Designing a Minibinder for a Deltaproteobacteria Response Regulator

The target is a response regulator from a Deltaproteobacteria bacterium.

Target sequence: MRPEDSAHPIRVLVVDDDPRLVMAMSDVLAAEGYETKTAQNGEVAIRQLASFSPDVMLLDMEMPKMDGFDVLRWLKKNGIQVPVVIASNNDDVSAKELGAVAKLPKPFDLDQLLAALASALGKPAHTRYVIYRIDAGQQMAGCHEVR

Starting binder sequence: MSEIYNELLRLAGESRSAEDFVARAEKYFKRVAKRLGISVVELKARHWDEIMSLFMPPPPKNSQ

This is the structural model for those sequences.
């Protein structure tokens, strides 16, 4: 890790109008080393692009008034290159068609969220965490490889 | 379902708004985390799937 990287957390802009989702995600993303800001709608998200300068955007496509689609159109129109992970429960929503780098199907678990963000940022495939999901009577540690 | 999931479900039923639920849930998380000797963040991370299941819509279809 370069010294300048150790002092500069990766910035995630979470665009979602549901404060319950924001409450659940913000602290956990911070614990994973991300700096997060939230935007409750497309207008706030667009302002945050300038003031926060996010490295990746997690964009909810089920916000009212088509706000997610409006954000994507605005990014394309203005030539903004921030990678966008769209979150959607609609099978007909396509990241490729909308210019996003990935789609995170709702509902998603924490592994899926972290993998999608890492992929969007061009980070190495660090898909193996020690992630504990307590199954009935047995703890399953994730695979880890020292390489 | 875990104790945490059941309590959050009860709080969701009692709350008047999403903001009211967040306030109640944060107080609950603080109480449980203190009792367990861990941070609220660690508590949320350990139970993330259960917590998020309350806020994301049920899968309307198990996508083909």
């Amino acid at each position: 890790m370069r010294p300048e990287d150790s002092a500069h957390p990766i910035r995630v802009l979470v665009v979602d109008d549901d404060p319950r989702l924001v409450m659940a995600m913000s602290d956990v993303l911070a614990a994973e080393g991300y700096e997060t800001k939230t935007a409750q709608n497309g207008e706030v998200a667009i302002r945050q692009l300038a003031s926060f300068s996010p490295d990746v955007m997690l964009l909810d496509m089920e916000m009212p008034k088509m706000d997610g689609f409006d954000v994507l159109r605005w990014l394309k129109k203005n030539g903004i290159q921030v990678p966008v992970v769209i979150a959607s429960n609609n099978d007909d929503v396509s990241a490729k068609e909308l210019g996003a780098v990935a789609k995170l199907p709702k509902p998603f678990d924490l592994d899926q969220l972290l993998a999608a963000l890492a992929s969007a940022l061009g980070k190495p495939a660090h898909t193996r965490y020690v992630i504990y999901r307590i199954d009935a009577g047995q703890q399953m540690a994730g695979c880890h490889e020292v390489r | 379902m875990s104790e945490i999931y059941n309590e959050l479900l009860r709080l969701a039923g009692e709350s008047r708004s999403a903001e009211d639920f967040v306030a109640r849930a944060e107080k609950y998380f603080k109480r449980v985390a203190k009792r367990l000797g861990i941070s609220v963040v660690e508590l949320k991370a350990r139970h993330w799937d259960e917590i998020m299941s309350l806020f994301m819509p049920p899968p309307p279809k198990n996508s083909q």

All structures and binding effects described here are computed predictions, not experimental measurements.

1. Problem: What happens when Ala45 in the binder's third helix changes to Ile? Solution: Predicted binding is essentially unchanged. Alanine only grazes the target's Val28 and Leu110, whereas the larger isoleucine rests against both and reaches Tyr129. The extra contact brings no clear benefit, so the starting sequence remains the working design, the one each variant is built from and compared with.

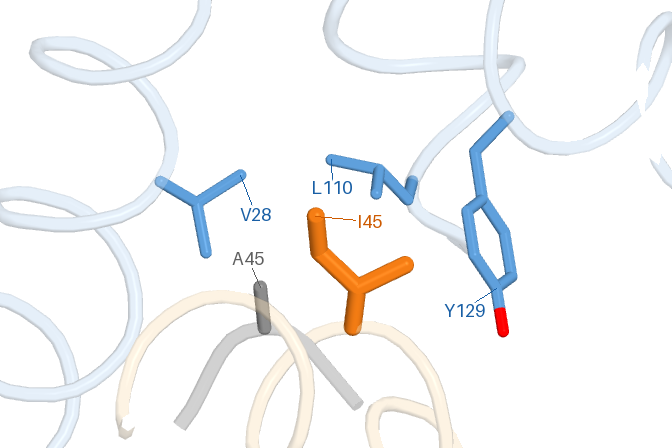
Ala45 to Ile is shown near Val28, Leu110 and Tyr129, with the old side chain gray, the new one orange and target residues blue. Only one of the repeated predictions is pictured each time, with dashes for its possible hydrogen bonds; the text counts only contacts that most of the models share.

2. Problem: How does Glu26 to Leu, in the binder's second helix, affect the design? Solution: The substitution is expected to reduce affinity and is dropped. Glutamate lies against the target's Met23 and near the like charge of Asp27, so leucine might seem a better match. Yet the variant cannot be placed reliably on the target, and the original contacts do not explain why.

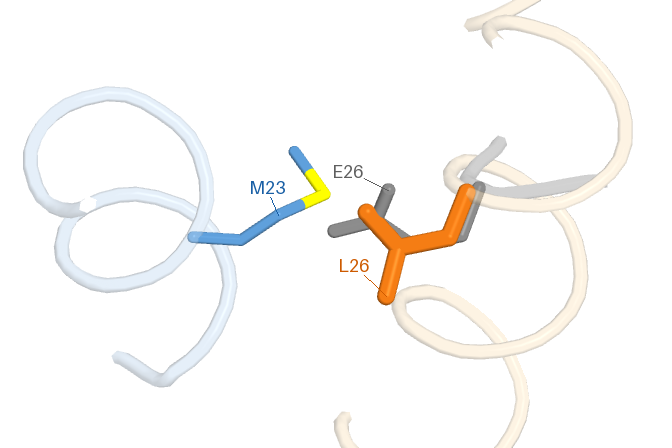
Glu26 to Leu is shown beside the target's Met23.

3. Problem: What follows from Phe55 to Arg, in the binder's third helix? Solution: Predicted binding is reduced, and Phe55 stays. Its ring covers the target's Arg20, Leu21, Met23 and Ala24, while the arginine variant has no dependable binding arrangement. A positive charge is probably a poor match for a largely nonpolar patch that already adjoins an arginine.

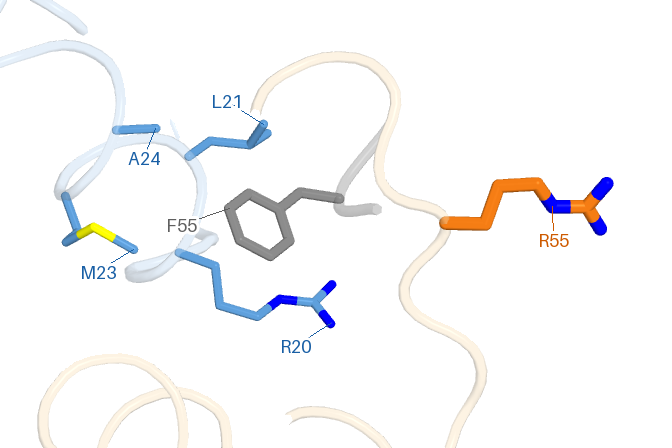
Phe55 to Arg is overlaid on the earlier pose, near target residues Arg20, Leu21, Met23 and Ala24.

4. Problem: How does the binder fare with Val41 to Ala, Lys44 to Gln and Leu54 to Gly, all in its third helix? Solution: The combination is computed to be unfavorable and is discarded. Originally, Val41 touches the target's Asp27, Lys44 forms a salt bridge with Asp27 and a hydrogen bond to the Met23 backbone, and Leu54 brushes Arg20. The variant's placement is uncertain. Losing the charge pair or loosening the helix with glycine could each contribute.

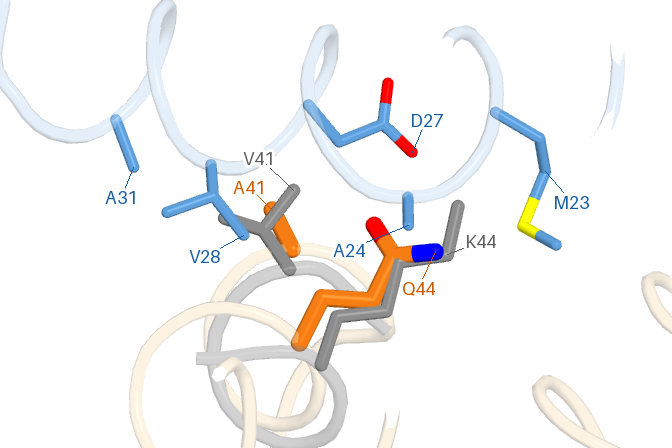
Lys44 to Gln and Val41 to Ala are overlaid on the earlier pose, near target residues Met23, Asp27 and Val28.

5. Problem: What is the effect of combining Glu26 to Gln, Lys44 to Tyr and Asp49 to Phe? Solution: Expected affinity falls, so none is kept. The substitutions remove binder acids near the target's Asp27 and Asp109, but also the lysine that pairs with Asp27. No trustworthy complex emerges. The lost salt bridge may outweigh any relief from repulsion, though the effects cannot be separated.

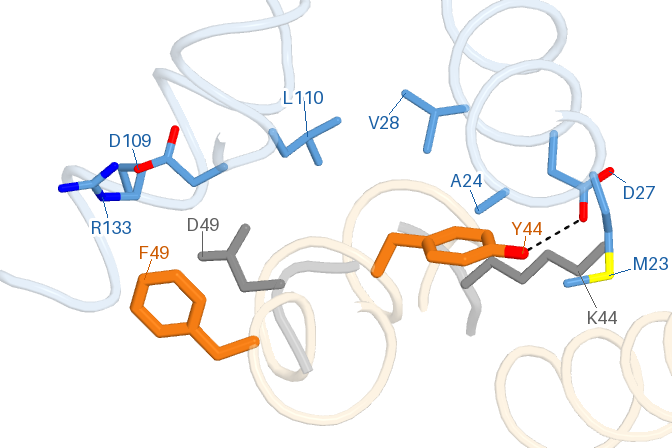
Lys44 to Tyr and Asp49 to Phe are shown with target residues including Asp27, Asp109 and Leu110.

6. Problem: What does Ile51 to Lys do in the binder's third helix? Solution: It reduces predicted binding and is set aside. Isoleucine makes only glancing contact with the target's Ala24, yet the lysine variant finds no well-defined position. That small contact explains little; perhaps a charge is hard to accommodate among the neighboring nonpolar side chains.

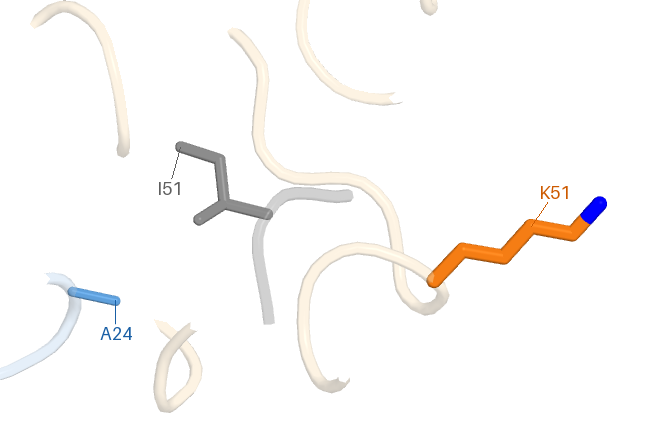
Ile51 to Lys is overlaid on the earlier pose, beside the target's Ala24.

7. Problem: How do Glu19 to Arg, Val41 to Leu and Lys61 to Thr act together? Solution: They are expected to reduce affinity, and the working design stands. The binder's Glu19 and Lys61 only skim the target's Pro19 and Asp91, respectively, while Val41 leans on Asp27. With no reliable model of the new complex, these modest contacts do not reveal which substitution matters.

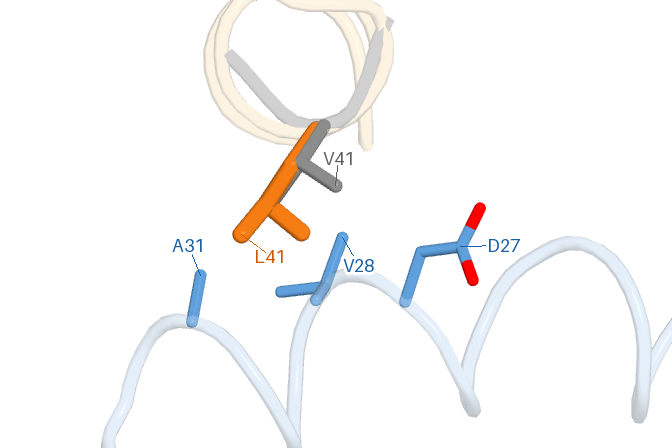
Val41 to Leu is overlaid on the earlier pose, near target residues Asp27, Val28 and Ala31.

8. Problem: What comes of Val22 to Trp, Trp48 to Phe and Leu54 to Gln? Solution: This set is computed to be unfavorable and is not retained. The binder's Val22 nestles against the target's Pro19, Arg20 and Met23, Trp48 lies across Met25, Val28, Asp109, Leu110 and Leu113, and Leu54 grazes Arg20. The new arrangement is unresolved. Tryptophan might crowd the space valine fills, but no single substitution can be blamed.

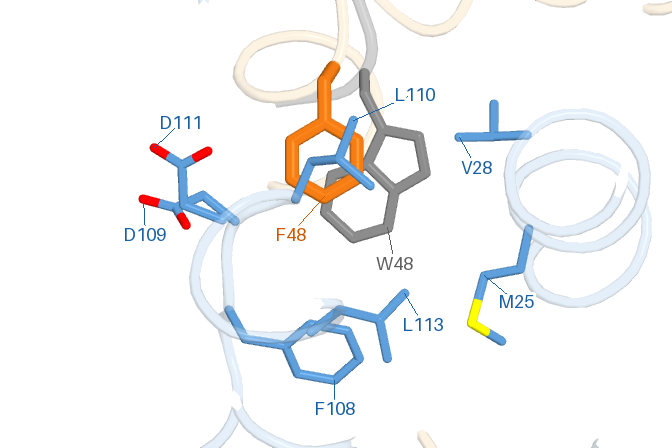
Trp48 to Phe is overlaid on the earlier pose, near target residues including Met25, Val28, Leu110 and Leu113.

9. Problem: What happens with Pro60 to Gln, in the binder's tail? Solution: Predicted binding stays about the same, and proline remains. It makes a faint contact with the target's Asn89, whereas glutamine has no consistent partner. That contact appears to contribute little.

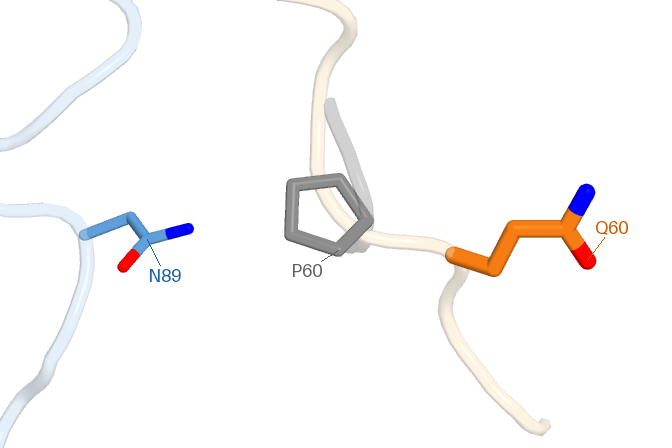
Pro60 to Gln is shown near the target's Asn89.

10. Problem: How does the design respond to Lys44 to Pro, Met52 to Gly and Lys61 to Met? Solution: Predicted binding is reduced, and the variant is abandoned. The substitutions remove the lysine paired with the target's Asp27, the methionine against Leu21 and the lysine that brushes Asp91. No convincing binding mode is found. Proline and glycine both tend to destabilize helices, so the third helix itself may suffer.

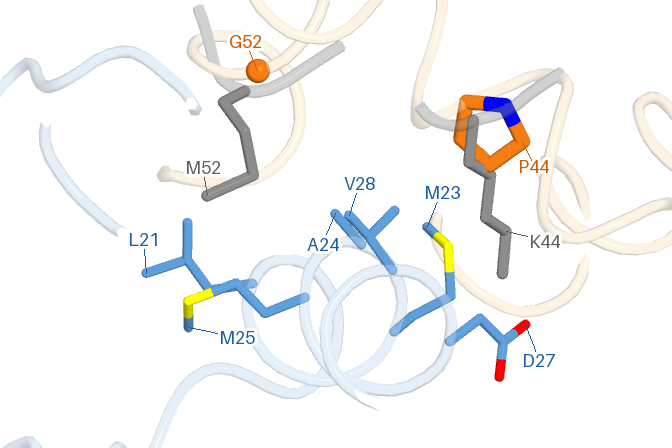
Lys44 to Pro and Met52 to Gly are overlaid on the earlier pose, near target residues including Leu21, Met23 and Asp27.

11. Problem: What is the result of Val22 to Ala, in the binder's second helix? Solution: Affinity is expected to drop, so valine stays. Its branched side chain meets the target's Pro19, Arg20 and Met23, and the alanine variant cannot be positioned with confidence. A lone methyl group is probably too small to fill this space.

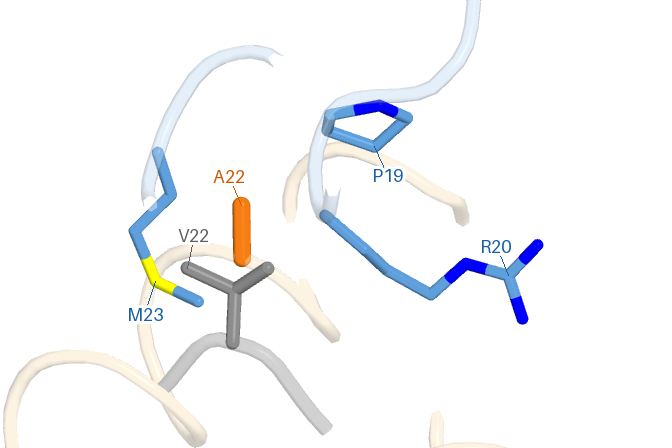
Val22 to Ala is shown with target residues Pro19, Arg20 and Met23.

12. Problem: What do Trp48 to Leu, Asp49 to Gly and Phe55 to Pro do together? Solution: Predicted binding is roughly unchanged, and the working design stands. The binder shifts on the target. Leu48 touches Ala24 and Met25 in place of tryptophan's broader patch, Gly49 skims Pro107 and Phe108 with no charge to oppose Asp109, and Pro55 trades the ring's contacts for a backbone hydrogen bond to Arg20. The third helix gains contacts with the target's Leu21, Phe108 and Leu110, while the second loses some with Pro19, Arg20 and Met23. Gains and losses seem to cancel.

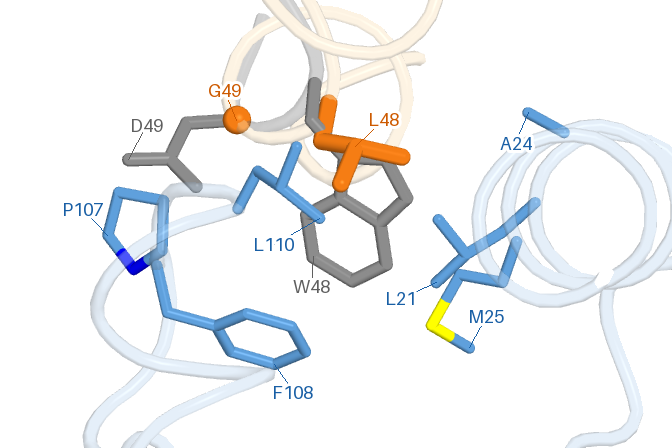
Trp48 to Leu and Asp49 to Gly are shown with the old binder overlaid on the new pose, near target residues including Ala24, Met25 and Phe108.

13. Problem: How does Pro60 to Ser affect the binder? Solution: The substitution is computed to be about neutral and is not adopted. Like glutamine, serine gives up the light touch on the target's Asn89 and finds no lasting replacement. This tail position appears tolerant.

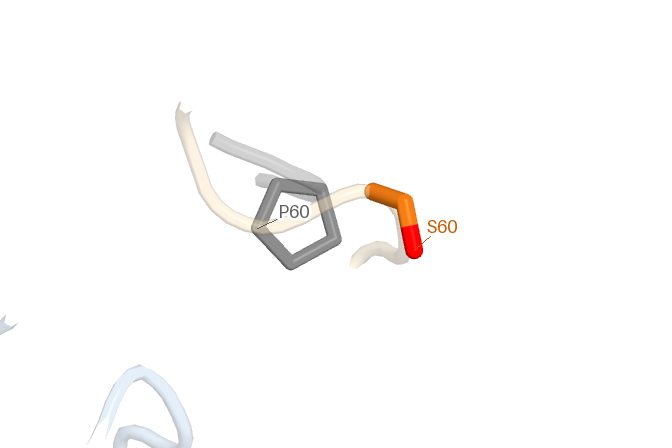
Pro60 to Ser is shown with the old binder overlaid on the new pose and no target residue close enough to draw.

14. Problem: What follows from Met56 to Gln, just past the binder's third helix? Solution: Predicted binding is improved, and this variant becomes the working design. Methionine lies along the target's Lys106, Pro107 and Phe108. Glutamine keeps the Pro107 and Phe108 contacts and adds a hydrogen bond to the Phe108 backbone, suggesting that its amide suits this loop. Elsewhere, the binder's Glu19 settles against Pro19, Met52 reaches Phe108, and Trp48 hydrogen-bonds to the Ala24 backbone.

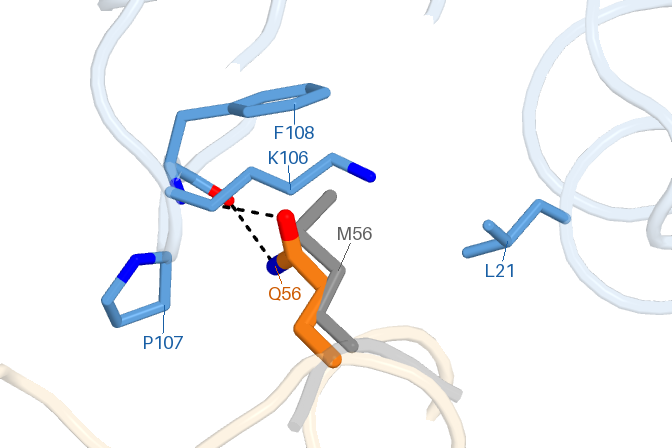
Met56 to Gln is shown with target residues Leu21, Lys106, Pro107 and Phe108.

15. Problem: What does Phe55 to Tyr do to this working design? Solution: It is expected to reduce affinity sharply and is rejected. Phenylalanine now rests on the target's Arg20 and Leu21, while the tyrosine variant lacks a credible placement. Tyrosine adds only a hydroxyl, which may find neither room nor a hydrogen-bonding partner here.

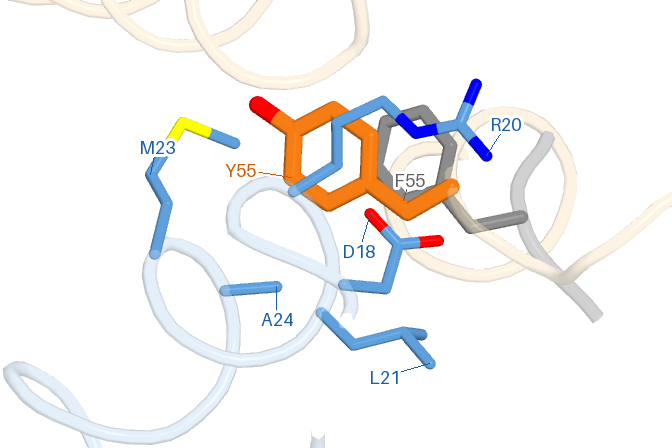
Phe55 to Tyr is overlaid on the earlier pose, near target residues including Arg20 and Leu21.

16. Problem: What happens when Trp48 to Phe is made alone? Solution: Predicted binding is greatly improved, and Phe48 joins Gln56 in the working design. Phenylalanine gives up tryptophan's hydrogen bond to the target's Ala24 backbone and its Phe108 contact. It keeps Val28, Asp109, Leu110 and Leu113 and now sits against Ala24 and Met25. The binder's Ile51 and Met52 also gain contacts with Ala24 and Met25, respectively, so the smaller ring probably lets the helix seat more snugly. In variant 8, the accompanying substitutions or the different background evidently mask this benefit.

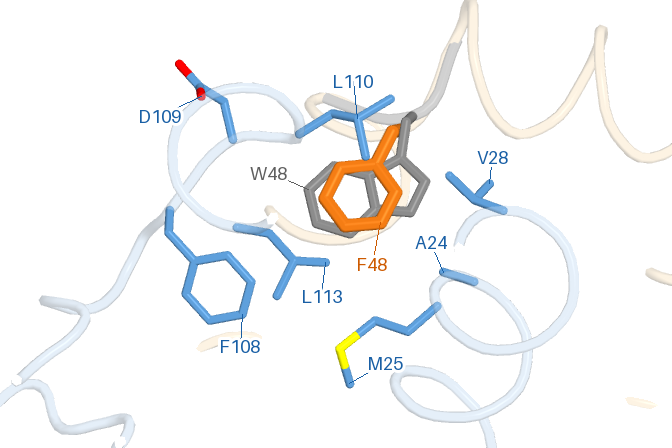
Trp48 to Phe is shown with target residues including Ala24, Met25, Val28, Leu110 and Leu113.

17. Problem: How does Val22 to Ala fare alongside Gln56 and Phe48? Solution: It is computed to be strongly unfavorable, and valine again stays. Alanine retains contact with the target's Pro19 but loses Arg20 and Met23, and the binder's Glu26 also parts from Met23. This supports the inference that valine's bulk helps seat the second helix.

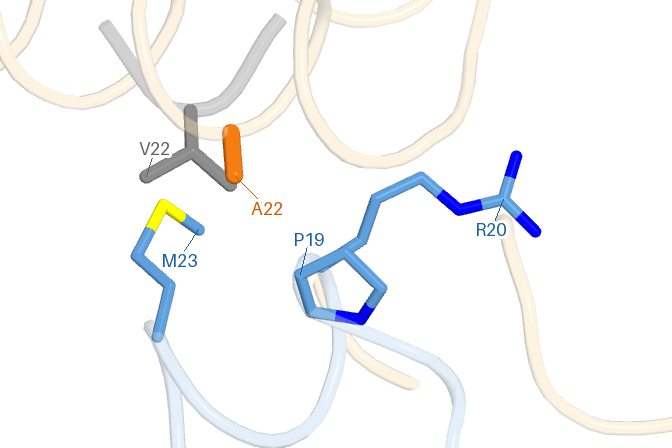
Val22 to Ala is shown beside target residues Pro19, Arg20 and Met23.

18. Problem: What is the effect of Ala18 to Arg, Glu26 to Arg and Ser53 to Tyr? Solution: Predicted binding is greatly reduced, so the set is discarded. Arg18 keeps alanine's contacts with the target's Pro19 and Arg20 and forms salt bridges with Asp17 and Asp18, though it nears Arg20's positive charge. Position 53 has no steady target contact before or after. Arg26 only grazes Met23, and the binder's Phe29 loses that residue too. Loosening around Met23 may outweigh the salt bridges and the new contacts of Ala45 with Ile131 and Gln56 with Lys106.

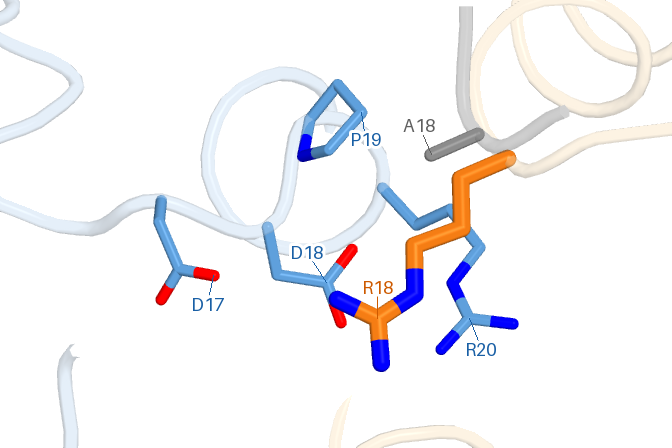
Ala18 to Arg is shown with target residues Asp17, Asp18, Pro19 and Arg20.

19. Problem: What is the effect of Ala18 to Arg, Phe21 to Tyr and Ala45 to Ile? Solution: The combination is expected to enhance affinity, and all three enter the working design. Arg18 adds a salt bridge with the target's Asp17 and contact with Asp18, while still touching Pro19 and lying close to the like-charged Arg20. Tyr21 preserves contact with Arg20 and Ile45 with Val28, but the binder's Val41 loses Ala31. The salt bridge is a plausible contributor, although no variant tests Arg18 alone.

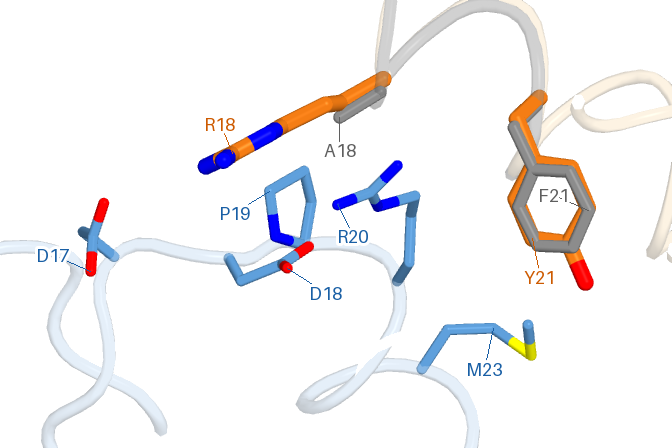
Ala18 to Arg and Phe21 to Tyr are shown with target residues Asp17, Asp18, Pro19, Arg20 and Met23.

Variant 19 is the best design overall, carrying Ala18 to Arg, Phe21 to Tyr, Ala45 to Ile, Trp48 to Phe and Met56 to Gln. Its interface is modelled with confidence, and its predicted binding is greatly improved over the start.

Final binder sequence: MSEIYNELLRLAGESRSREDYVARAEKYFKRVAKRLGISVVELKIRHFDEIMSLFQPPPPKNSQ

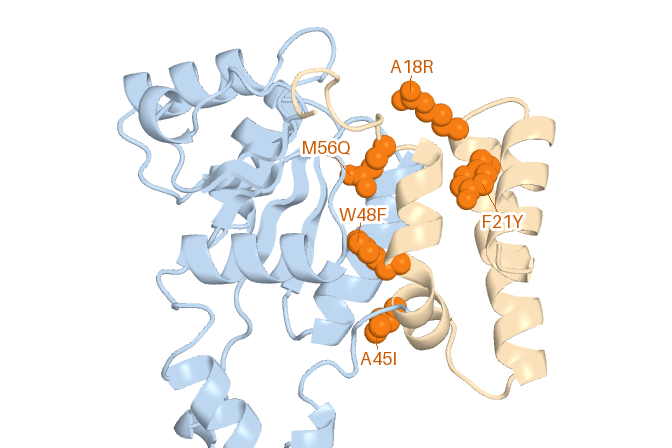
The final complex is shown with the target pale blue, the binder pale orange and the side chains that differ from the start as orange spheres.

The predictions favor a binder that covers the target's nonpolar helical surface with closely fitting side chains. Phenylalanine suits binder position 48 better than tryptophan, against Ala24, Met25, Val28 and Leu110. The binder's Met52 extends that coverage to Leu21 and Phe108, Phe55 rests on Arg20 and Leu21, and Val22 fills the space by Pro19, Arg20 and Met23.

Around this core, the predictions favor polar groups with specific partners. Glutamine at binder position 56 reaches the target's Phe108 backbone. Lys44 pairs with Asp27 and Arg18 with Asp17, although the evidence for both comes only from combined substitutions. Binder position 60 tolerates glutamine or serine, and isoleucine at 45 offers no clear gain alone.

The predictions argue against shrinking the binder's Val22, putting arginine or tyrosine at 55, or placing lysine at 51. They also favor keeping Glu26 despite the target's nearby Asp27, since every variant that replaces it fares worse.